Designing a minibinder against GlcG

A tryptophan sits in a largely helical patch of the bacterial protein GlcG, along with nonpolar side chains and accessible glycine backbone. This patch is the site for a 64-residue minibinder. All structures and binding outcomes described here are computed predictions, not measurements.

Target sequence: MNFSLATATTIAQETLLHGQRSGAAPLAVAVLDGGGHPIALMRSDGAGFLRTDIATAKAWGALGMGEPSAQLAIRAQKNPEFFTSLAQVSGGRIALAAGGVLCQGVNGEILGAVGVSGDTADADERCAIAGIQAAGLTAIGGPR

Starting binder: SDEDEDDAEDDKYIANFLRFLAKEEEFREESEKILELMRKGGKAARKEYIQKFLELLAEFVAAQ

Folding the sequences together gives this model.
Amino acid sequence: MNFSLATATTIAQETLLHGQRSGAAPLAVAVLDGGGHPIALMRSDGAGFLRTDIATAKAWGALGMGEPSAQLAIRAQKNPEFFTSLAQVSGGRIALAAGGVLCQGVNGEILGAVGVSGDTADADERCAIAGIQAAGLTAIGGPR
Amino acid sequence: SDEDEDDAEDDKYIANFLRFLAKEEEFREESEKILELMRKGGKAARKEYIQKFLELLAEFVAAQ
């Protein structure tokens, strides 16, 4: 089951609004469906040109690995050889920093992922979580 | 041991990624072969299935 465009748009907008309200630097947000295909890509005014690519990579890696990118970042510290190889082979499609968050539907299914880039990795993740929750869905983020 | 628990956790990520790649029909058969190798071969096959997984991911990326 995949996000509707309307739901993905709501998630993206609420993610950016949370960033503005919390004083974050300008953000980019990517909302991907369960197959890893982008549904919505948005960038706040002034966000750097690489932020959309990084946001997408955080979300895509999270979908592929089945865990939020914050957890992938933790694992990469413990097994740098494997995760370095993974990131290299991915050709920039996997970013190993917090800010990629899985979106879970009401039946526990993974609907897709949200990626955010522009501030600290933790702030990026908080914005993604807030956007998903504002759409009435469950966010799967990293350990606190 | 801590290394065995770390390997098991990272193997879960590999298995998840193989299932994700299998959503594309072109990559489904090879993904399923690697998953079977992980299940049947256990720890002794680990070096082989990691190498096969990374090769498959490289092929997937190249096809995009």
């Amino acid at each position: 089951m995949n996000f509707s465009l309307a739901t993905a748009t709501t998630i993206a907008q609420e993610t950016l609004l949370h960033g503005q309200r919390s004083g974050a630097a300008p953000l980019a947000v990517a909302v991907l469906d369960g197959g890893g295909h982008p549904i919505a890509l948005m960038r706040s005014d002034g966000a750097g040109f690489l932020r959309t690519d990084i946001a997408t990579a955080k979300a895509w890696g999270a979908l592929g690995m089945g865990e939020p990118s914050a957890q992938l970042a933790i694992r990469a510290q413990k097994n740098p050889e494997f995760f370095t190889s993974l990131a290299q082979v991915s050709g920039g499609r996997i970013a190993l920093a917090a800010g990629g968050v899985l979106c879970q539907g009401v039946n526990g299914e993974i609907l897709g992922a949200v990626g955010v880039s522009g501030d600290t990795a933790d702030a990026d993740e908080r914005c993604a979580i807030a956007g998903i929750q504002a759409a009435g869905l469950t966010a799967i983020g990293g350990p606190r | 041991s801590d290394e065995d628990e770390d390997d098991a956790e990272d193997d879960k990520y590999i298995a998840n990624f193989l299932r994700f790649l299998a959503k594309e029909e072109e990559f489904r058969e090879e993904s399923e072969k690697i998953l079977e190798l992980m299940r049947k071969g256990g720890k002794a096959a680990r070096k082989e299935y990691i190498q096969k997984f990374l090769e498959l991911l490289a092929e997937f990326v190249a096809a995009q």

The binder meets the site, including that tryptophan, Trp60, with its first and third helices. Each design mutates the baseline, meaning the best binder so far, and replaces it only by scoring above it.

Binder Phe20, in the first helix, rests against target Gly35, Gly36, Trp60, Leu63 and Gly64. How does Phe20→Trp fare? It scores below the baseline. The new ring hydrogen-bonds to the target's Gly34 backbone but gives up Gly36 and Leu63, and binder Lys23 loses its own bond to Gly34. The larger ring may fit this surface less well.

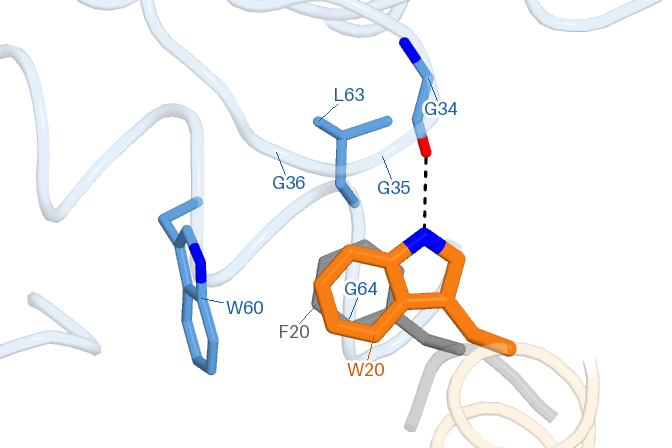
Phe20→Trp, with the old side chain gray, the new one orange, and target Gly34, Gly35, Gly36, Trp60, Leu63 and Gly64 blue. Dashes in these pictures mark polar contacts in a single prediction; the text counts only contacts that most of the models share.

What comes of Lys23→Arg, at the first-helix lysine that hydrogen-bonds to the target's Gly34 backbone? This design scores above the baseline and replaces it. The arginine only grazes target Gly34 and Gly35, so the contacts do not explain the gain.

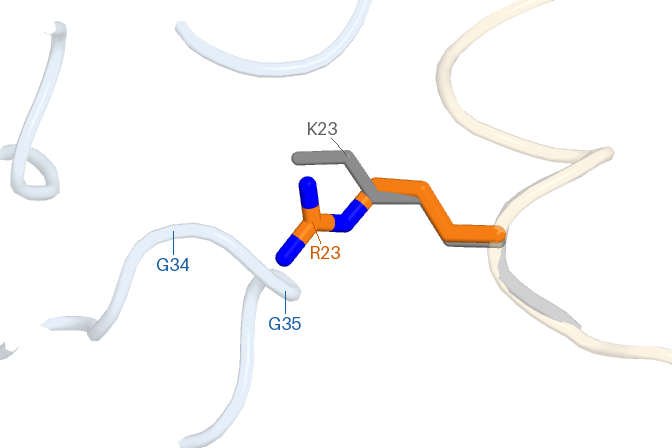
Lys23→Arg beside target Gly34 and Gly35.

Binder Glu9, in the first helix, hydrogen-bonds to target Gln71 and lies against Arg75, while binder Ala58, in the third, brushes target Val89. What do Glu9→Leu and Ala58→Lys do together? The pair scores above the baseline, and both are kept. The new side chains touch Arg75 and Val89 only lightly, and binder Leu57 gains contact with target Trp60. Neither mutation can be credited alone.

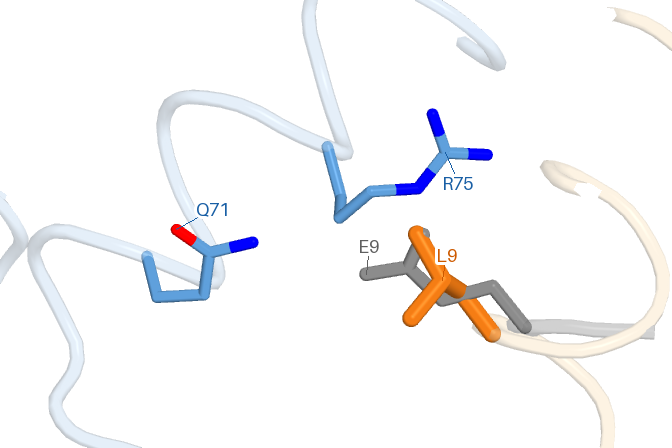
Glu9→Leu beside target Gln71 and Arg75.

Binder Arg23 skims target Gly34 and Gly35. What follows from Arg23→Thr? The design scores far below the baseline. Threonine makes no lasting contact, the binder shifts, and its Phe20 and Leu57 lose target Gly36 and Trp60, respectively. Length or positive charge may matter more here than the light contacts suggest.

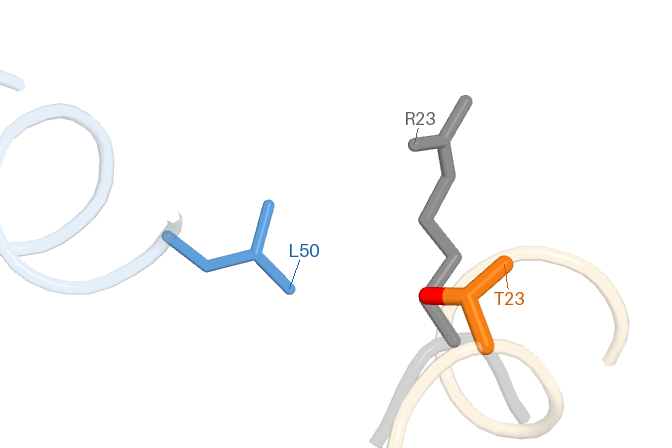
Arg23→Thr near target Leu50, with the earlier binder superimposed on the new pose.

In the third helix, binder Leu57 leans on target Trp60 and Val89. Where does Leu57→Pro score? Far below the baseline, and the binder can no longer be placed reliably. Proline lacks the backbone NH that a helix uses for hydrogen bonding, so it probably distorts this one.

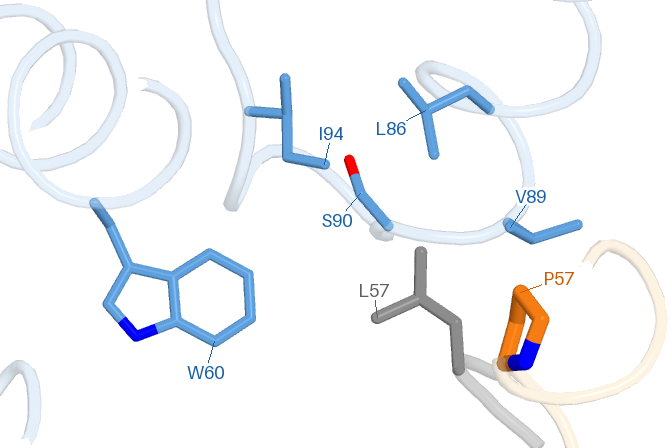
Leu57→Pro overlaid on the earlier pose, with target Trp60, Leu86, Val89, Ser90 and Ile94.

Binder Asp10, in the first helix, forms a salt bridge with target Arg75, hydrogen-bonds to Asn79 and touches Phe83. What is the effect of Asp10→Pro? It scores below the baseline. Proline retains only a faint contact with Asn79, and the lost polar pairings, perhaps with helix strain, are the likely cost.

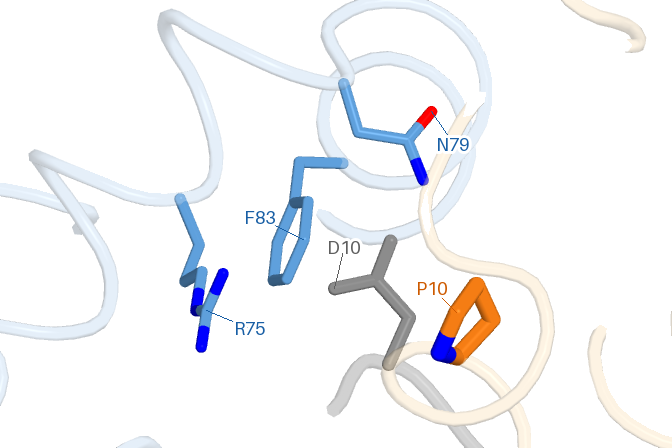
Asp10→Pro with target Arg75, Asn79 and Phe83.

How does Arg23→Ser compare, replacing the arginine at the edge of target Gly34 and Gly35? It scores far below the baseline. Serine finds no stable partner, and binder Leu57 loses target Trp60. As with threonine, a short, neutral side chain seems a poor substitute for a long, basic one.

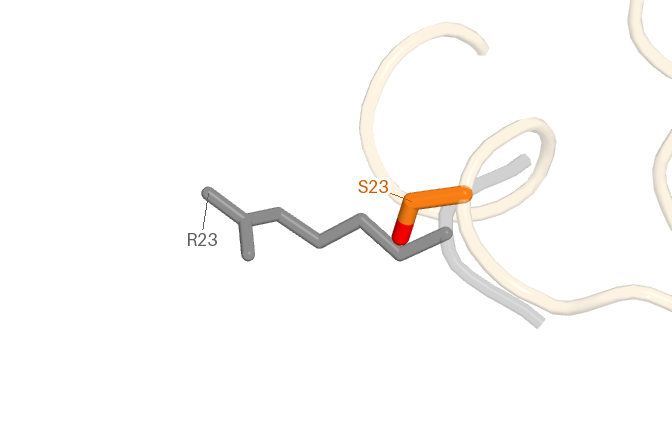
Arg23→Ser, with the earlier binder superimposed on the new pose and no target residue near enough to draw.

Binder Tyr13, in the first helix, lies among target Met65, Glu67, Leu72, Arg75 and Phe83. What happens with Tyr13→Met? Scoring above the baseline, this design takes its place. Methionine keeps all five partners. Binder Asn16 trades its hydrogen bond to the target's Met65 backbone for bonds to those of Leu63 and Gly64, and binder Arg23 gains one to target Gly34, though binder Leu57 leaves Trp60. The slimmer, flexible side chain may let the helix settle more favorably.

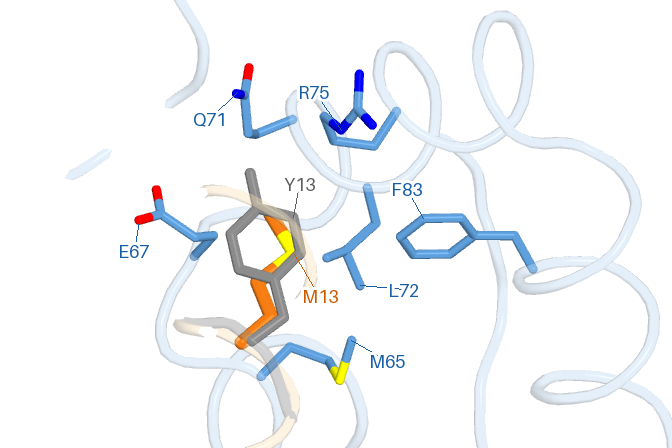
Tyr13→Met among target Met65, Glu67, Gln71, Leu72, Arg75 and Phe83.

With binder Met13 among those five partners and Arg23 bonded to the target's Gly34 backbone, what do Met13→Tyr and Arg23→Lys bring? Together they score below the baseline. Both positions keep their contacts, but binder Asn16 returns to bonding with target Met65. This agrees with the earlier single mutations, although the loss cannot be divided between the two.

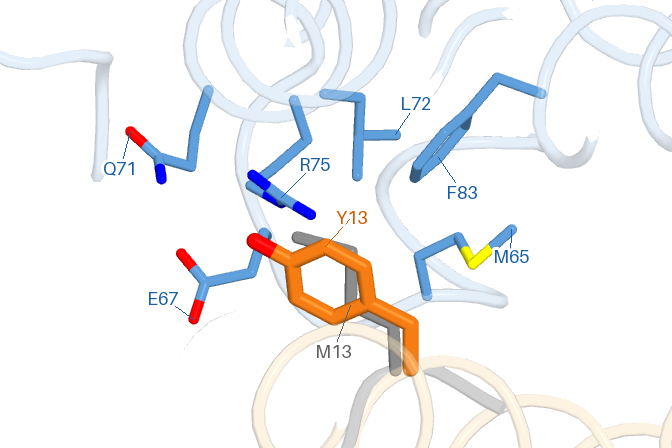
Met13→Tyr among target Met65, Glu67, Gln71, Leu72, Arg75 and Phe83.

Binder Asn16, in the first helix, bonds to the target backbone at Leu63 and Gly64 and touches Met65 and Gly66. How does Asn16→His do? It scores about level with the baseline, so asparagine stays. Histidine preserves all of these except the Gly64 bond, suggesting that another polar side chain can serve.

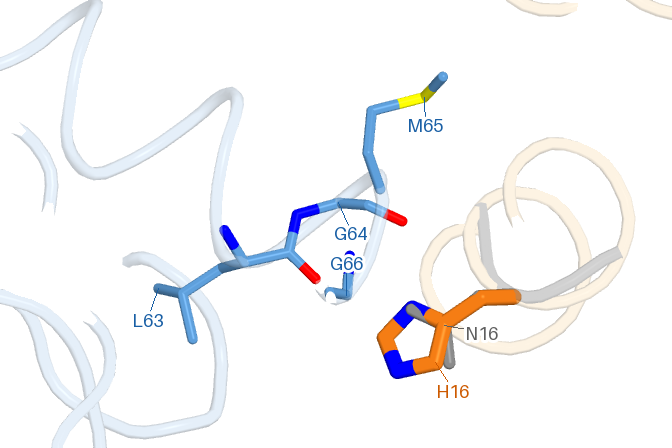
Asn16→His beside target Leu63, Gly64, Met65 and Gly66.

Binder Leu9 now rests on target Arg75. What does Leu9→Phe change? The design scores much the same as the baseline and is not kept. The ring also reaches target Glu67 and Gln71, but binder Met13 and Lys58 lose target Leu72 and Val89, respectively. The gains and losses may cancel.

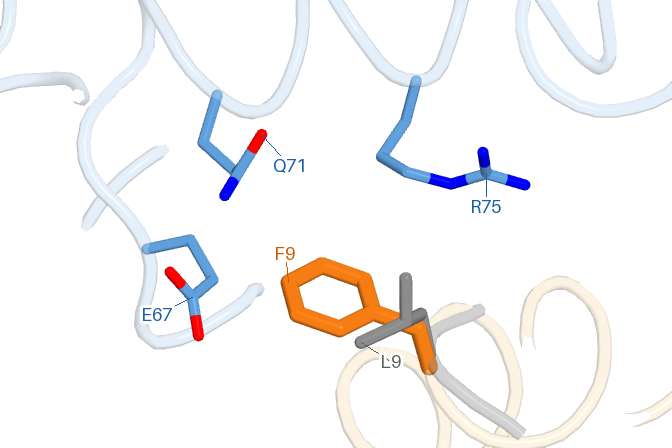
Leu9→Phe beside target Glu67, Gln71 and Arg75.

Binder Phe17, in the first helix, nestles against target Trp60, Gly64, Met65 and Ile94, with a hydrogen bond between its backbone and that of Gly64. How does Phe17→Leu fare? It scores far below the baseline. The backbone bond survives, but leucine misses Trp60 and Ile94, and binder Phe20 also loses Trp60. Leucine probably underfills the space.

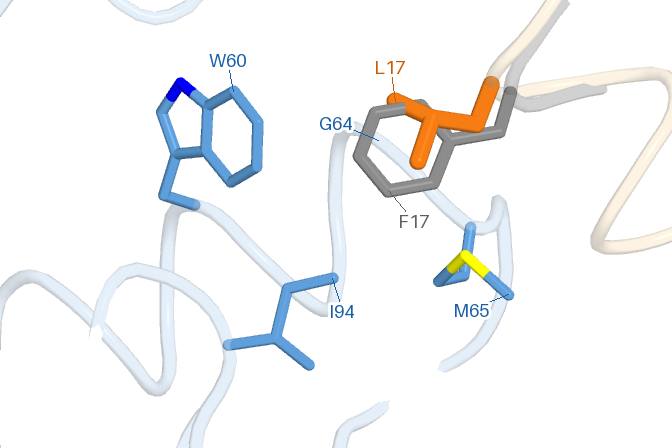
Phe17→Leu with target Trp60, Gly64, Met65 and Ile94.

What about Phe17→Tyr, which adds a hydroxyl to the ring lying against target Trp60 and Ile94? The result scores far below the baseline, with no dependable binding pose. There are no new contacts to interpret, but the hydroxyl may lack room or a polar partner.

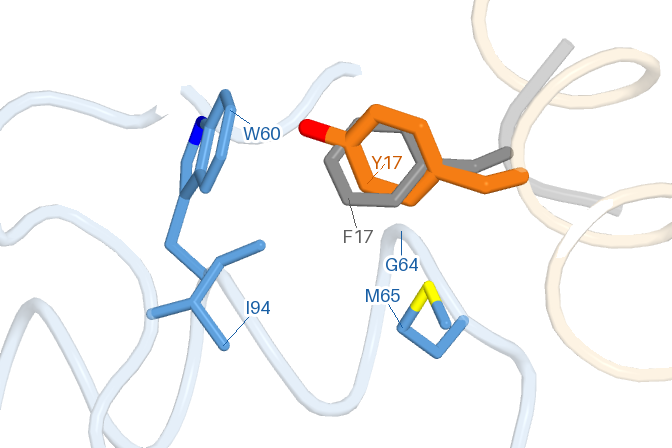
Phe17→Tyr with target Trp60, Gly64, Met65 and Ile94.

Binder Leu54, in the third helix, contacts target Phe82, Ser85 and Leu86. Where does Leu54→Tyr score? Far below the baseline, even though tyrosine keeps those partners, adds target Val89 and hydrogen-bonds to the Phe82 backbone. Binder Asn16 swaps its bonds to target Leu63 and Gly64 for one to Met65, and binder Lys58 loses Val89. The extra bulk may disturb the fit elsewhere.

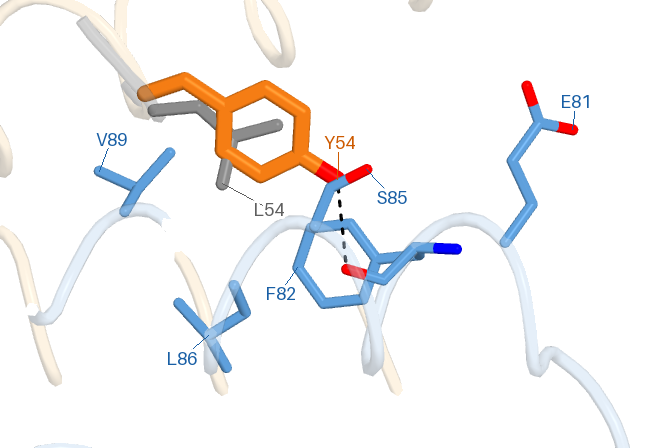
Leu54→Tyr with target Glu81, Phe82, Ser85, Leu86 and Val89.

How does Phe17→His do in the space lined by target Trp60, Gly64, Met65 and Ile94? This design scores far below the baseline. Histidine adds a hydrogen bond to the Gly64 backbone but misses Ile94, and binder Asn16 loses its bonds to target Leu63 and Gly64. A smaller, polar ring apparently cannot replace the nonpolar packing.

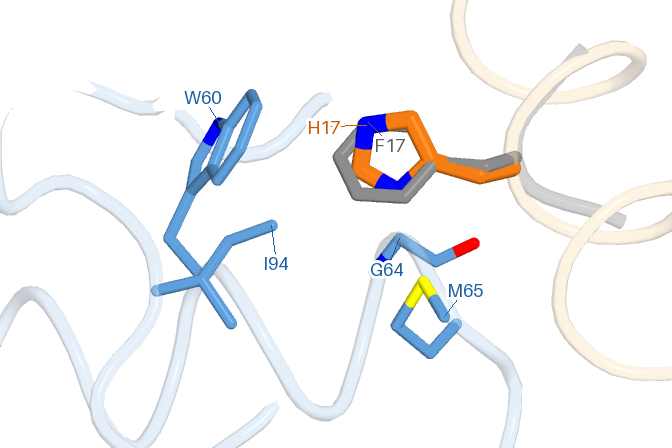
Phe17→His with target Trp60, Gly64, Met65 and Ile94.

What results when Phe17→Ile replaces the ring against target Trp60 and Ile94 with a branched chain? The design scores far below the baseline, and its placement on the target is uncertain. Taken with the other substitutions here, this suggests a need for phenylalanine's size and flat shape as well as its nonpolar character.

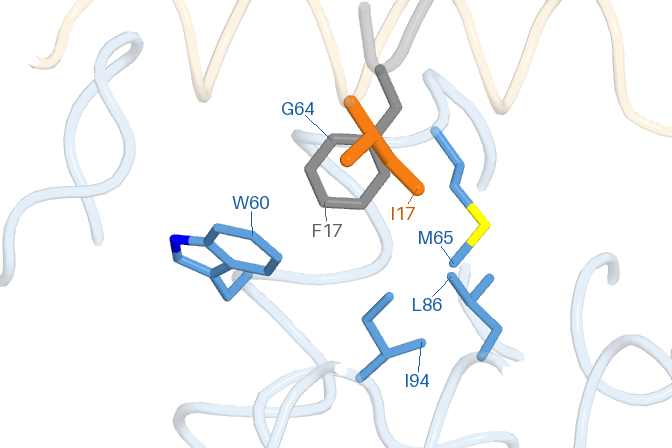
Phe17→Ile with target Trp60, Gly64, Met65, Leu86 and Ile94.

The best design overall carries Glu9→Leu, Tyr13→Met, Lys23→Arg and Ala58→Lys. It scores far above the starting binder, and its interface is predicted with confidence.

Final binder: SDEDEDDALDDKMIANFLRFLAREEEFREESEKILELMRKGGKAARKEYIQKFLELLKEFVAAQ

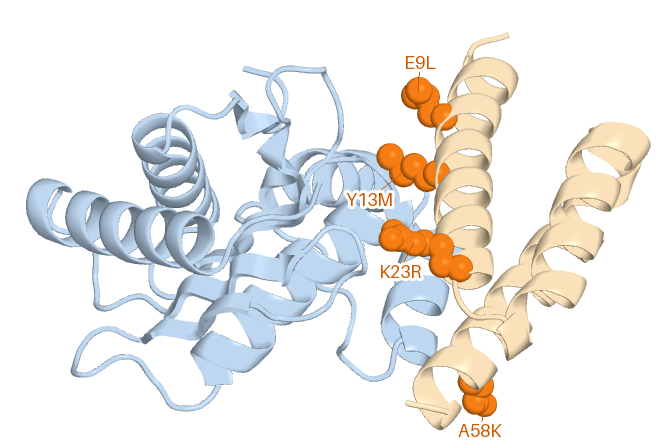
The final complex, with the target pale blue, the binder pale orange and the side chains that differ from the start as orange spheres.

The predictions favor a first helix that sets Phe17 and Phe20 against target Trp60 and Gly64, with nothing tried at position 17 approaching phenylalanine. Around this core they favor a flexible methionine at binder position 13, aspartate at 10 to pair with target Arg75, and a long, basic side chain at 23, preferably arginine, near target Gly34. Binder position 16 accepts asparagine or histidine for bonding to the target backbone, and position 9 accepts leucine or phenylalanine. Leu9 and Lys58 are supported as an improvement only together.

On the third helix, the predictions favor keeping Leu54 and Leu57 in the nonpolar face that covers target Phe82, Leu86 and Val89. They disfavor proline at binder positions 10 and 57, short polar residues at 23, tryptophan at 20 and tyrosine at 54, even though those bulkier rings add a hydrogen bond.